An antibody Fv against a Braunvirinae DNA helicase

This site posed the problem of covering a greasy surface while satisfying the charges beside it. The target, a DNA helicase from Braunvirinae or possibly one domain of it, presented hydrophobic side chains on its strands next to a loop bearing adjacent lysine and aspartate residues. All structures were computed, and the binding outcomes came from those predictions rather than from measurement.

Target sequence: MKLICTNVIKDFNDAFNKGSEYNATEFKNDMCLITGDRPHKNHDTFQALKCLDYVVIPGIATFKVTE

Starting Fv: VH: QVQLVESGGGVVQPGRSLRLSCAASGFDFRLYDMHWVRQAPGKGLEWVALILFSSSYKYYSDSVKGRFTISRDNSKNTLYLQLKSLRPDDTAVYYCVGSPIELPSFPLEHWGQGTLVTVSS VL: DIQMTQSPSSLSASIGDRVTITCRASRHIGYRLNWYQHKPGRAPKLLIYEADDLHAGVPSRFSGSGSGTDFTFTISSLQPEDFATYYCQQTYSNQLAFGGGTKVDIK

In silico complex, binder last:
């Protein structure tokens, strides 16, 4: 699954950037794992939640499915 | 127009319970994380609780953990706060607050006018 | 736990003055700080999120700066409608604590 970042908190710009595409696992129980550009605090994958057309890392970043 | 309308406040004795409700309209409630924020008389704002859009995750201030329960019903566009074991220092105006999932950092964008809870010994 | 120390607790200023309010976090919180305005008898209003992003419809005389532990909120030229109490809030931890507030009064 491919996602486009629509918003991200400023201190996560090492992992995600607005407008960039990212790979994610398929949804399982409305959750997925997103692989960022670089590790943030020694983590290179991030758990996210499905919200309608959005994929959300709560308070941190928001994505939309592109394909 | 956006509206958040709180209800269920009142005067109660210490140790009693109340349930607050908040009716939301004018925005897509499903796309919002919801909060309760309170203000005691003559005091500042105090964050109380957060429930995410999906209800899977709930967070509480240390002052209310174990006593208060936040919940939501997305089919009714309604947020709830169950207040148990009330103390005099829980006396406050309680605000229903919405934060859009689209923006980072949980910005508290939509506020109700509040409902007063008075806990009087 | 993240304590937010907001200063001053109150100040007096005249219309047209530059007003500066500070907020300090007990630990490094990056940019995860929001600012609010609260007038008696009204609901609080979001002004700034992520330390320096102006919320839609907020006048440009309001600004924020800082990162880490030290944050500044500025009103470049105080207007009559700006007499209110201002709050910072950290959003780094799951406690989402507000600062103690700064009351801005007419001199």
């Amino acid at each position: 699954m491919k996602l486009i970042c629509t918003n991200v908190i400023k201190d996560f710009n090492d992992a995600f950037n607005k407008g960039s595409e990212y790979n994610a696992t398929e949804f399982k129980n409305d959750m997925c794992l997103i692989t960022g550009d670089r590790p943030h605090k020694n983590h290179d994958t991030f758990q996210a939640l499905k919200c309608l057309d959005y994929v959300v890392i709560p308070g941190i970043a928001t994505f939309k499915v592109t394909e | 127009q956006v509206q958040l309308v709180e209800s269920g406040g009142g005067v109660v004795q210490p140790g009693r319970s109340l349930r607050l409700s908040c009716a939301a309209s004018g925005f897509d409630f499903r796309l919002y994380d919801m909060h309760w924020v309170r203000q005691a008389p003559g005091k500042g704002l105090e964050w109380v609780a957060l429930i995410l859009f999906s209800s899977s995750y709930k967070y509480y201030s240390d002052s209310v953990k174990g006593r208060f329960t936040i919940s939501r019903d997305n089919s009714k566009n309604t947020l709830y706060l169950q207040l148990k074991s009330l103390r005099p220092d829980d006396t406050a105006v309680y605000y229903c607050v919405g934060s859009p999932i689209e923006l980072p950092s949980f910005p508290l964008e939509h506020w109700g006018q509040g409902t007063l809870v008075t806990v009087s010994s | 736990d993240i304590q937010m120390t907001q200063s001053p607790s109150s100040l007096s200023a005249s219309i047209g003055d530059r007003v500066t309010i500070t907020c300090r976090a007990s630990r490094h919180i990056g940019y995860r700080l929001n600012w609010y305005q609260h007038k008696p008898g009204r609901a609080p209003k979001l002004l700034i999120y992520e330390a320096d992003d102006l919320h839609a419809g907020v006048p440009s005389r309001f600004s924020g700066s800082g990162s880490g532990t030290d944050f500044t909120f500025t009103i470049s030229s105080l207007q009559p409608e700006d007499f209110a109490t201002y709050y910072c809030q950290q959003t780094y931890s799951n406690q989402l604590a507000f600062g103690g507030g700064t009351k801005v009064d007419i001199k």

Numbering is sequential along each chain, with H: marking the heavy chain, L: the light chain and no prefix the target. In the starting model, CDR-H1 and CDR-H2 covered much of the stretch from Leu49 to Pro58, CDR-H3 reached from Asn7 to Thr62, and the light chain surrounded Ile9, Lys10 and Asp11. Each mutant was built on the current lead, initially this Fv.

The H:Phe53Leu mutant's predicted affinity sank far below the current lead's. In CDR-H2, phenylalanine had spanned Leu49, Lys50, Cys51 and Val56, whereas leucine reached only Cys51. H:Ile101 also lost Cys51 and H:Glu102 lost Tyr54, suggesting that the ring helped seat CDR-H3.

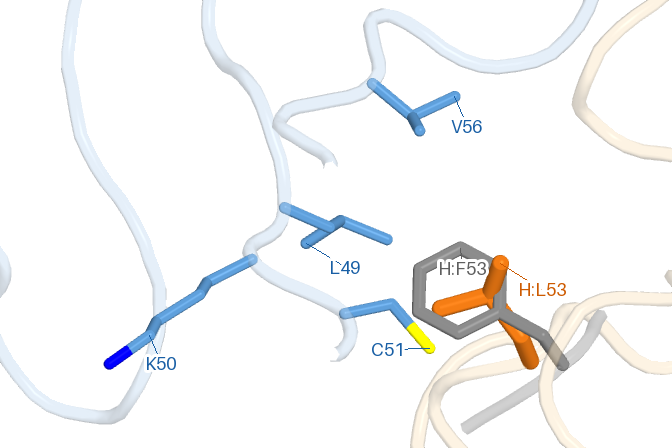
H:Phe53Leu beside Leu49, Lys50, Cys51 and Val56, with the old side chain gray, the new one orange and target residues blue. Only one of the repeated predictions is pictured each time, with dashes for its possible hydrogen bonds; the description keeps to bonds found in a majority of the models.

Predicted binding under L:Arg32Gln was improved, and this mutant became the current lead. The CDR-L1 glutamine stayed against Ile9 but gave up arginine's salt bridge to Asp11, while L:Tyr31 gained a backbone hydrogen bond to that aspartate. A shorter, neutral side chain may have let the loop settle more comfortably.

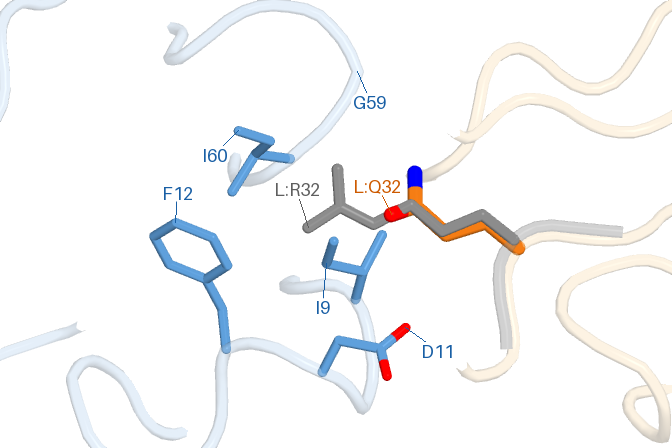
L:Arg32Gln with Ile9, Asp11, Phe12, Gly59 and Ile60.

Introduced into the current lead, H:Phe53Tyr + H:Glu102Tyr + L:Tyr31Phe produced a large loss in computed binding. H:Tyr53 hydrogen-bonded to the Lys50 backbone but left Val56. In CDR-H3, H:Tyr102 still lay against Tyr54 without glutamate's hydrogen bond to it, and L:Phe31 kept the previous contacts. This mutant alone could not assign the blame.

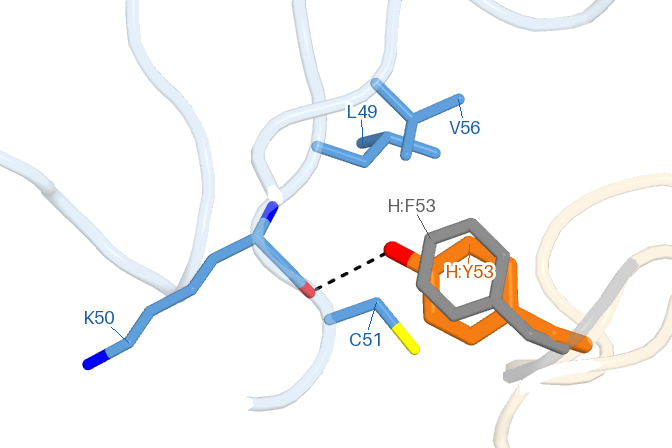
H:Phe53Tyr, one of the combined mutations, with Leu49, Lys50, Cys51 and Val56.

For the binder carrying only H:Phe53Tyr, modelled association was strongly disfavored relative to the current lead. The hydrogen bond to the Lys50 backbone reappeared, but packing against Leu49 and Val56 vanished, as did the backbone hydrogen bond from H:Ile101 to Thr62. The added hydroxyl apparently drew the ring out of its hydrophobic seat.

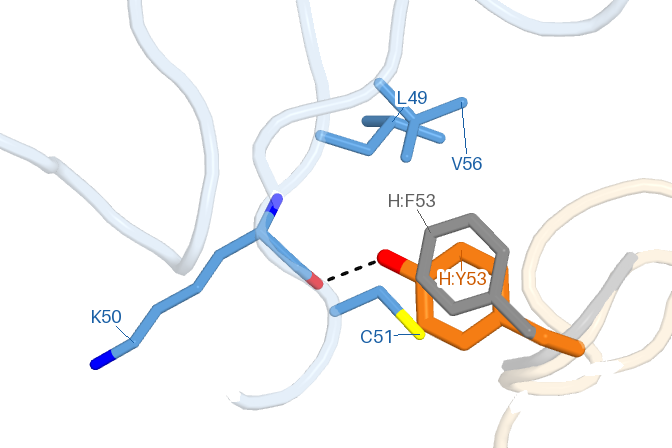
H:Phe53Tyr with Leu49, Lys50, Cys51 and Val56.

With H:Ser56Arg, binding was expected to be essentially unchanged, and the mutation was not kept. The CDR-H2 serine had made no lasting contact, while arginine reached the Asn29 backbone. That peripheral hydrogen bond may only have repaid the cost of ordering a flexible side chain.

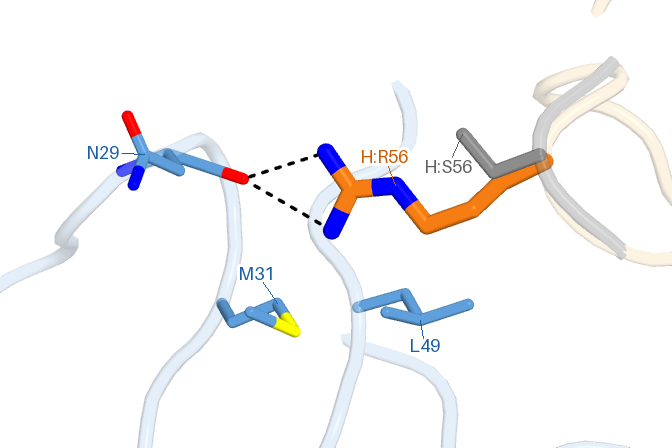
H:Ser56Arg with Asn29, Met31 and Leu49.

The H:Tyr57Met mutant's predicted affinity fell below the current lead's. Tyrosine had rested on Leu49, but methionine found no stable partner. A rigid ring probably covered this leucine better than a flexible chain could.

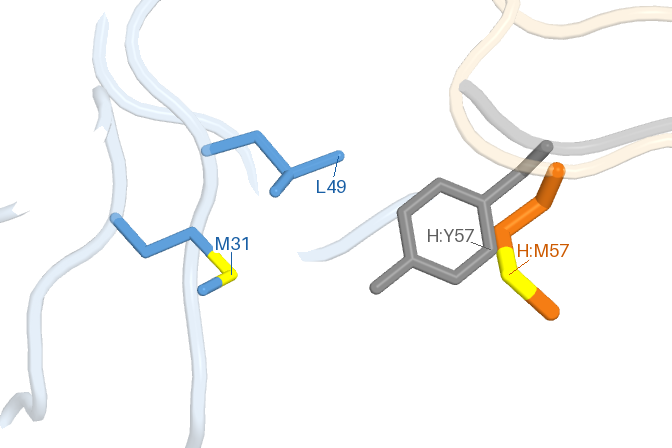
H:Tyr57Met with Met31 and Leu49.

Computed binding under H:Phe53Leu, now on the lead containing L:Gln32, was severely impaired. Leucine held Cys51 and shifted toward Leu52 and Tyr54, abandoning Leu49, Lys50 and Val56. H:Leu31, H:Ile101 and H:Glu102 also lost contacts, so hydrophobicity without the ring's shape seemed insufficient.

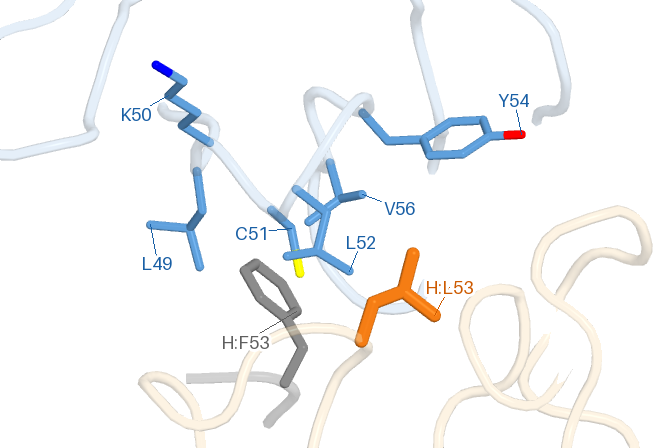
H:Phe53Leu with Leu49, Lys50, Cys51, Leu52, Tyr54 and Val56.

Placed in the current lead, H:Phe106Ile produced a loss in predicted binding. The CDR-H3 phenylalanine had covered Pro58 and Gly59, and isoleucine held neither. H:Pro104 also left Val8, and the main-chain hydrogen bond between H:Ser105 and Gly59 disappeared. A flat ring likely suited this proline-glycine surface better than a branched side chain.

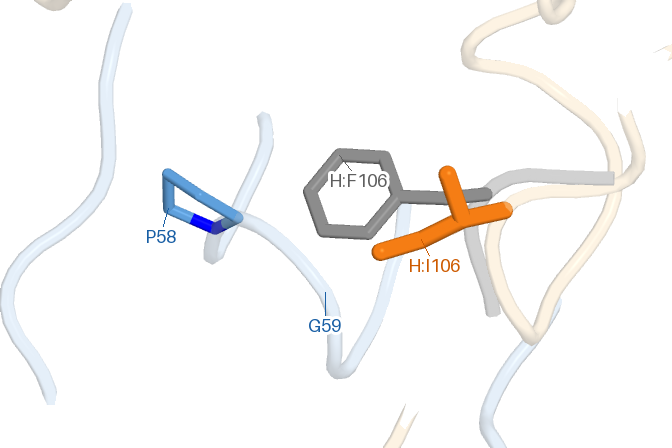
H:Phe106Ile with Pro58 and Gly59.

For the binder carrying H:Arg30Tyr, modelled association was less favorable than for the current lead. Both residues leaned on Leu52 from CDR-H1, so the contacts did not explain the decline.

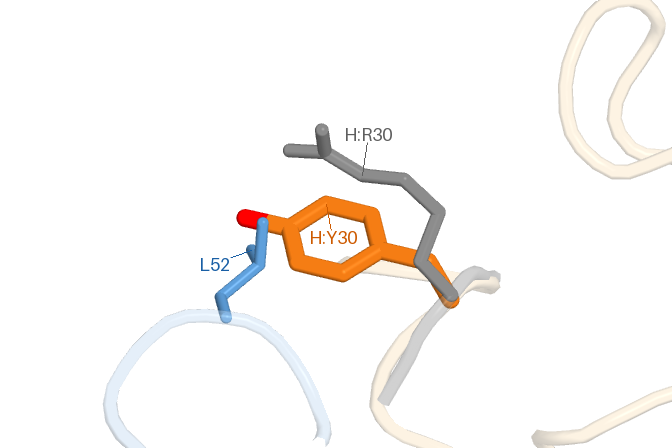
H:Arg30Tyr with Leu52.

With H:Leu52Met, binding was expected to be compromised. Methionine preserved the CDR-H2 contact with Pro58, but neighboring H:Phe53 lost Lys50. The longer side chain may have disturbed the ring's placement.

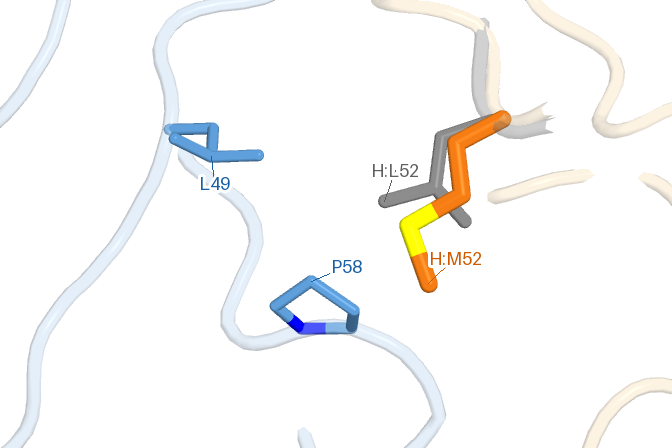
H:Leu52Met with Leu49 and Pro58.

The L:Tyr31Ser mutant's predicted affinity rose above the current lead's, and it was carried forward. Serine still touched Lys10, although the backbone hydrogen bond to Asp11 lapsed. The ring was evidently dispensable beside this charged loop, but the contacts offered no clear reason for the gain.

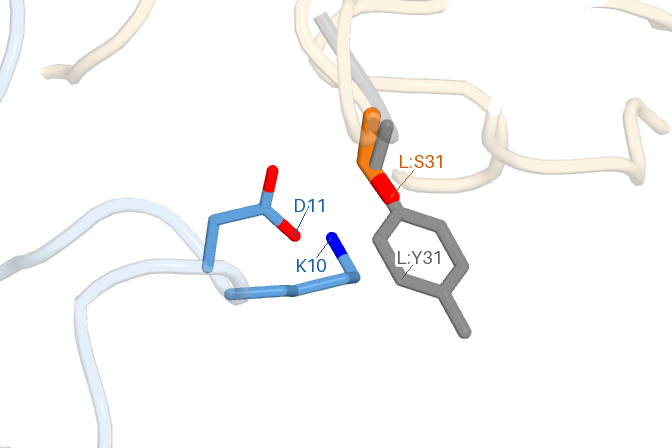
L:Tyr31Ser with Lys10 and Asp11.

Computed binding under H:Ser54Asn + H:Ser56Arg + H:Leu103Asn was improved, and all three entered the current lead. Where neither serine had held a contact, H:Asn54 grazed Leu49, and H:Arg56 bonded to the Asn29 backbone and lay against Met31. H:Asn103, like leucine before it, only brushed Asn7. H:Pro104 gained Ile60 and Ala61, and L:Ser31 recovered the backbone bond to Asp11. These changes apparently outweighed losing the bond between H:Ser105 and Gly59, the H:Phe106 contact with Pro58 and the L:Glu50 salt bridge to Lys10. H:Ser56Arg alone had been neutral earlier, and no single mutation could be credited.

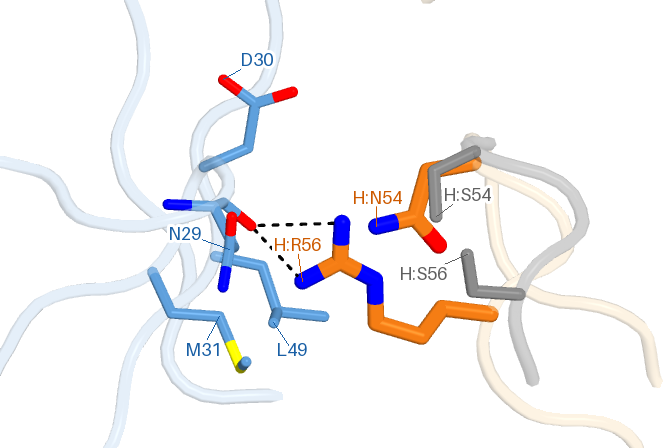
H:Ser56Arg and H:Ser54Asn with Asn29, Asp30, Met31 and Leu49.

Introduced into the current lead, H:Leu52Trp produced a large loss in predicted binding. Tryptophan kept Pro58 and extended to Leu49, while H:Tyr57 lost both Leu49 and a hydrogen bond it had acquired to Gln47. L:Gln32 also lost its more recent hydrogen bond to Asp11. As with methionine, the replacement seemed to unsettle a neighboring aromatic residue.

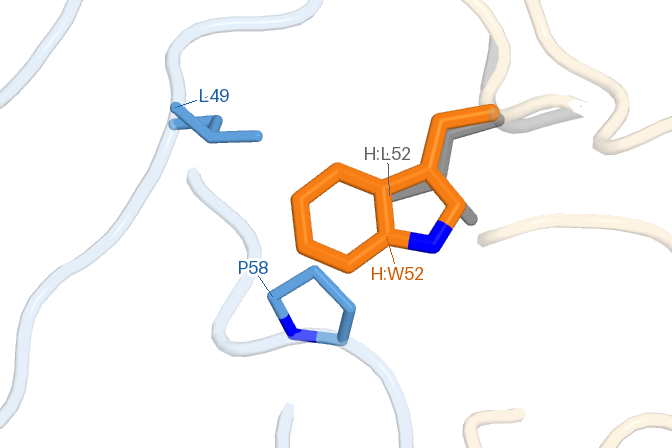
H:Leu52Trp with Leu49 and Pro58.

For the binder carrying H:Phe53Asp, modelled association was strongly disfavored relative to the current lead. Aspartate retained only Cys51, while H:Leu31 left Leu52 and H:Leu52 left Pro58. H:Arg56 exchanged its Met31 contact for a salt bridge to Asp30, which presumably could not offset putting a small, charged group on a hydrophobic patch.

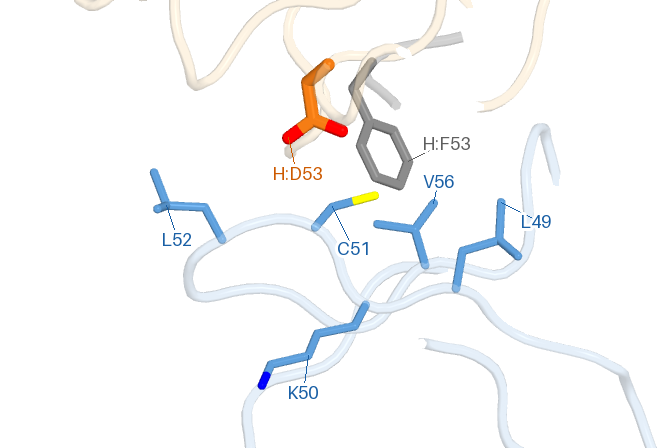
H:Phe53Asp with Leu49, Lys50, Cys51, Leu52 and Val56.

With H:Tyr32Phe + H:Ser55Glu + L:Gln32Asn, binding was expected to stay about level, and the current lead was retained. Neither heavy-chain position engaged the target steadily, before or after. The shorter L:Asn32 only skimmed Ile9 and Asp11, and H:Arg56 lost Asn29 and Met31. Either these contacts mattered little or the mutations compensated for one another.

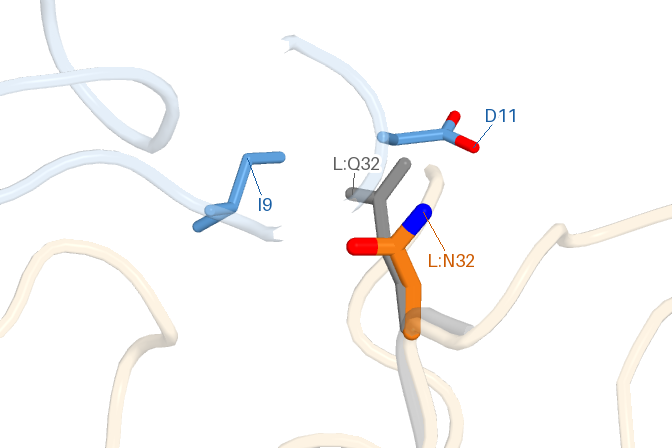
L:Gln32Asn, one of the combined mutations, with Ile9 and Asp11.

The H:Leu31Glu + H:Glu102Lys + L:Gly30Leu mutant's predicted affinity sank far below the current lead's. H:Glu31 kept Leu52 but lost Tyr54, whereas H:Lys102 reproduced glutamate's contacts with Asn7 and Tyr54. L:Leu30 pressed on Asp11, which glycine had only skimmed, and L:Gln32 lost its hydrogen bond there. Charge beside Leu52, the charge reversal or crowding at Asp11 could each have contributed.

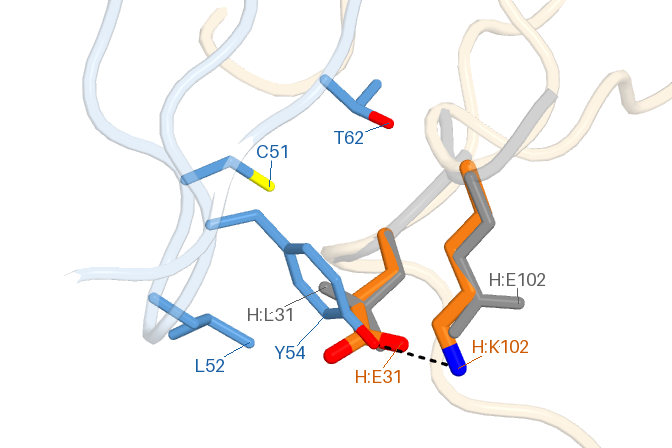
H:Glu102Lys and H:Leu31Glu with Cys51, Leu52, Tyr54 and Thr62.

Computed binding under H:Leu31Ser + H:Pro104Leu + L:Asp53Glu was severely impaired. H:Ser31 lost Tyr54 and made only glancing contact with Cys51 and Leu52. H:Leu104 matched proline's contacts, and L:Glu53 in CDR-L2 kept the salt bridge to Lys10. Elsewhere, H:Phe53 left Val56, and hydrogen bonds from H:Ile101 to Thr62 and L:Gln32 to Asp11 disappeared. Lost hydrophobic cover or a looser CDR-H3 were plausible causes, though neither was isolated.

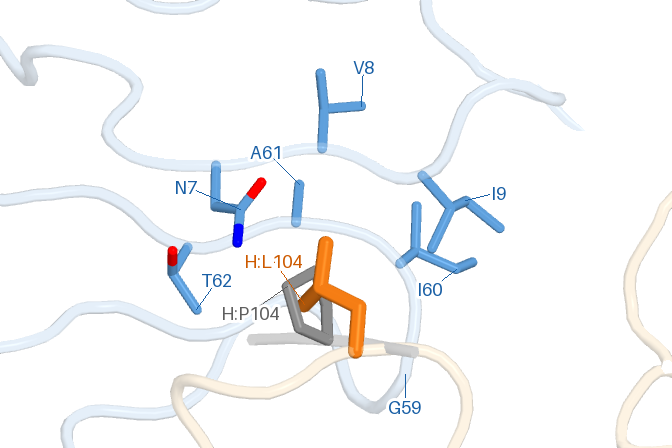
H:Pro104Leu, one of the combined mutations, with Asn7, Val8, Ile9, Gly59, Ile60, Ala61 and Thr62.

The best design overall carried L:Tyr31Ser + L:Arg32Gln + H:Ser54Asn + H:Ser56Arg + H:Leu103Asn. It was predicted to bind far better than the starting Fv, with a confidently modelled interface.

Final Fv: VH: QVQLVESGGGVVQPGRSLRLSCAASGFDFRLYDMHWVRQAPGKGLEWVALILFNSRYKYYSDSVKGRFTISRDNSKNTLYLQLKSLRPDDTAVYYCVGSPIENPSFPLEHWGQGTLVTVSS VL: DIQMTQSPSSLSASIGDRVTITCRASRHIGSQLNWYQHKPGRAPKLLIYEADDLHAGVPSRFSGSGSGTDFTFTISSLQPEDFATYYCQQTYSNQLAFGGGTKVDIK

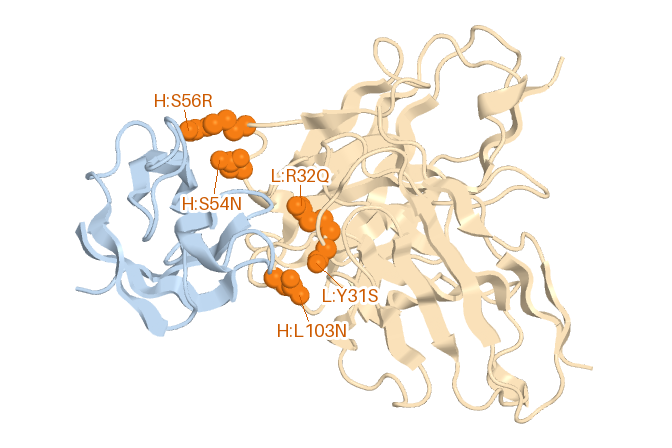
The final complex, with the target pale blue, the binder pale orange and side chains that differ from the start as orange spheres.

The predictions favored, above all, phenylalanine at H:53 across Leu49, Lys50, Cys51 and Val56, where leucine, tyrosine and aspartate were all very costly. Around it they preferred leucine at H:52 against Pro58, aromatic rings at H:57 against Leu49 and H:106 against Gly59, and arginine over tyrosine at H:30. H:Ile101 was never varied, and H:Leu31, H:Glu102 and H:Pro104 changed only in combinations that fared badly, so keeping them was the cautious reading.

At the charged loop, the predictions favored modest, neutral polar side chains, serine at L:31 and glutamine at L:32, with L:Glu50, L:Asp52 and L:Asp53 remaining around Lys10. H:Arg56 was favored only together with H:Asn54 and H:Asn103. The changes to avoid were enlarging H:52, replacing the contacting heavy-chain rings with aliphatic side chains, and trading hydrophobic coverage near Leu49 and Val56 for a new polar contact.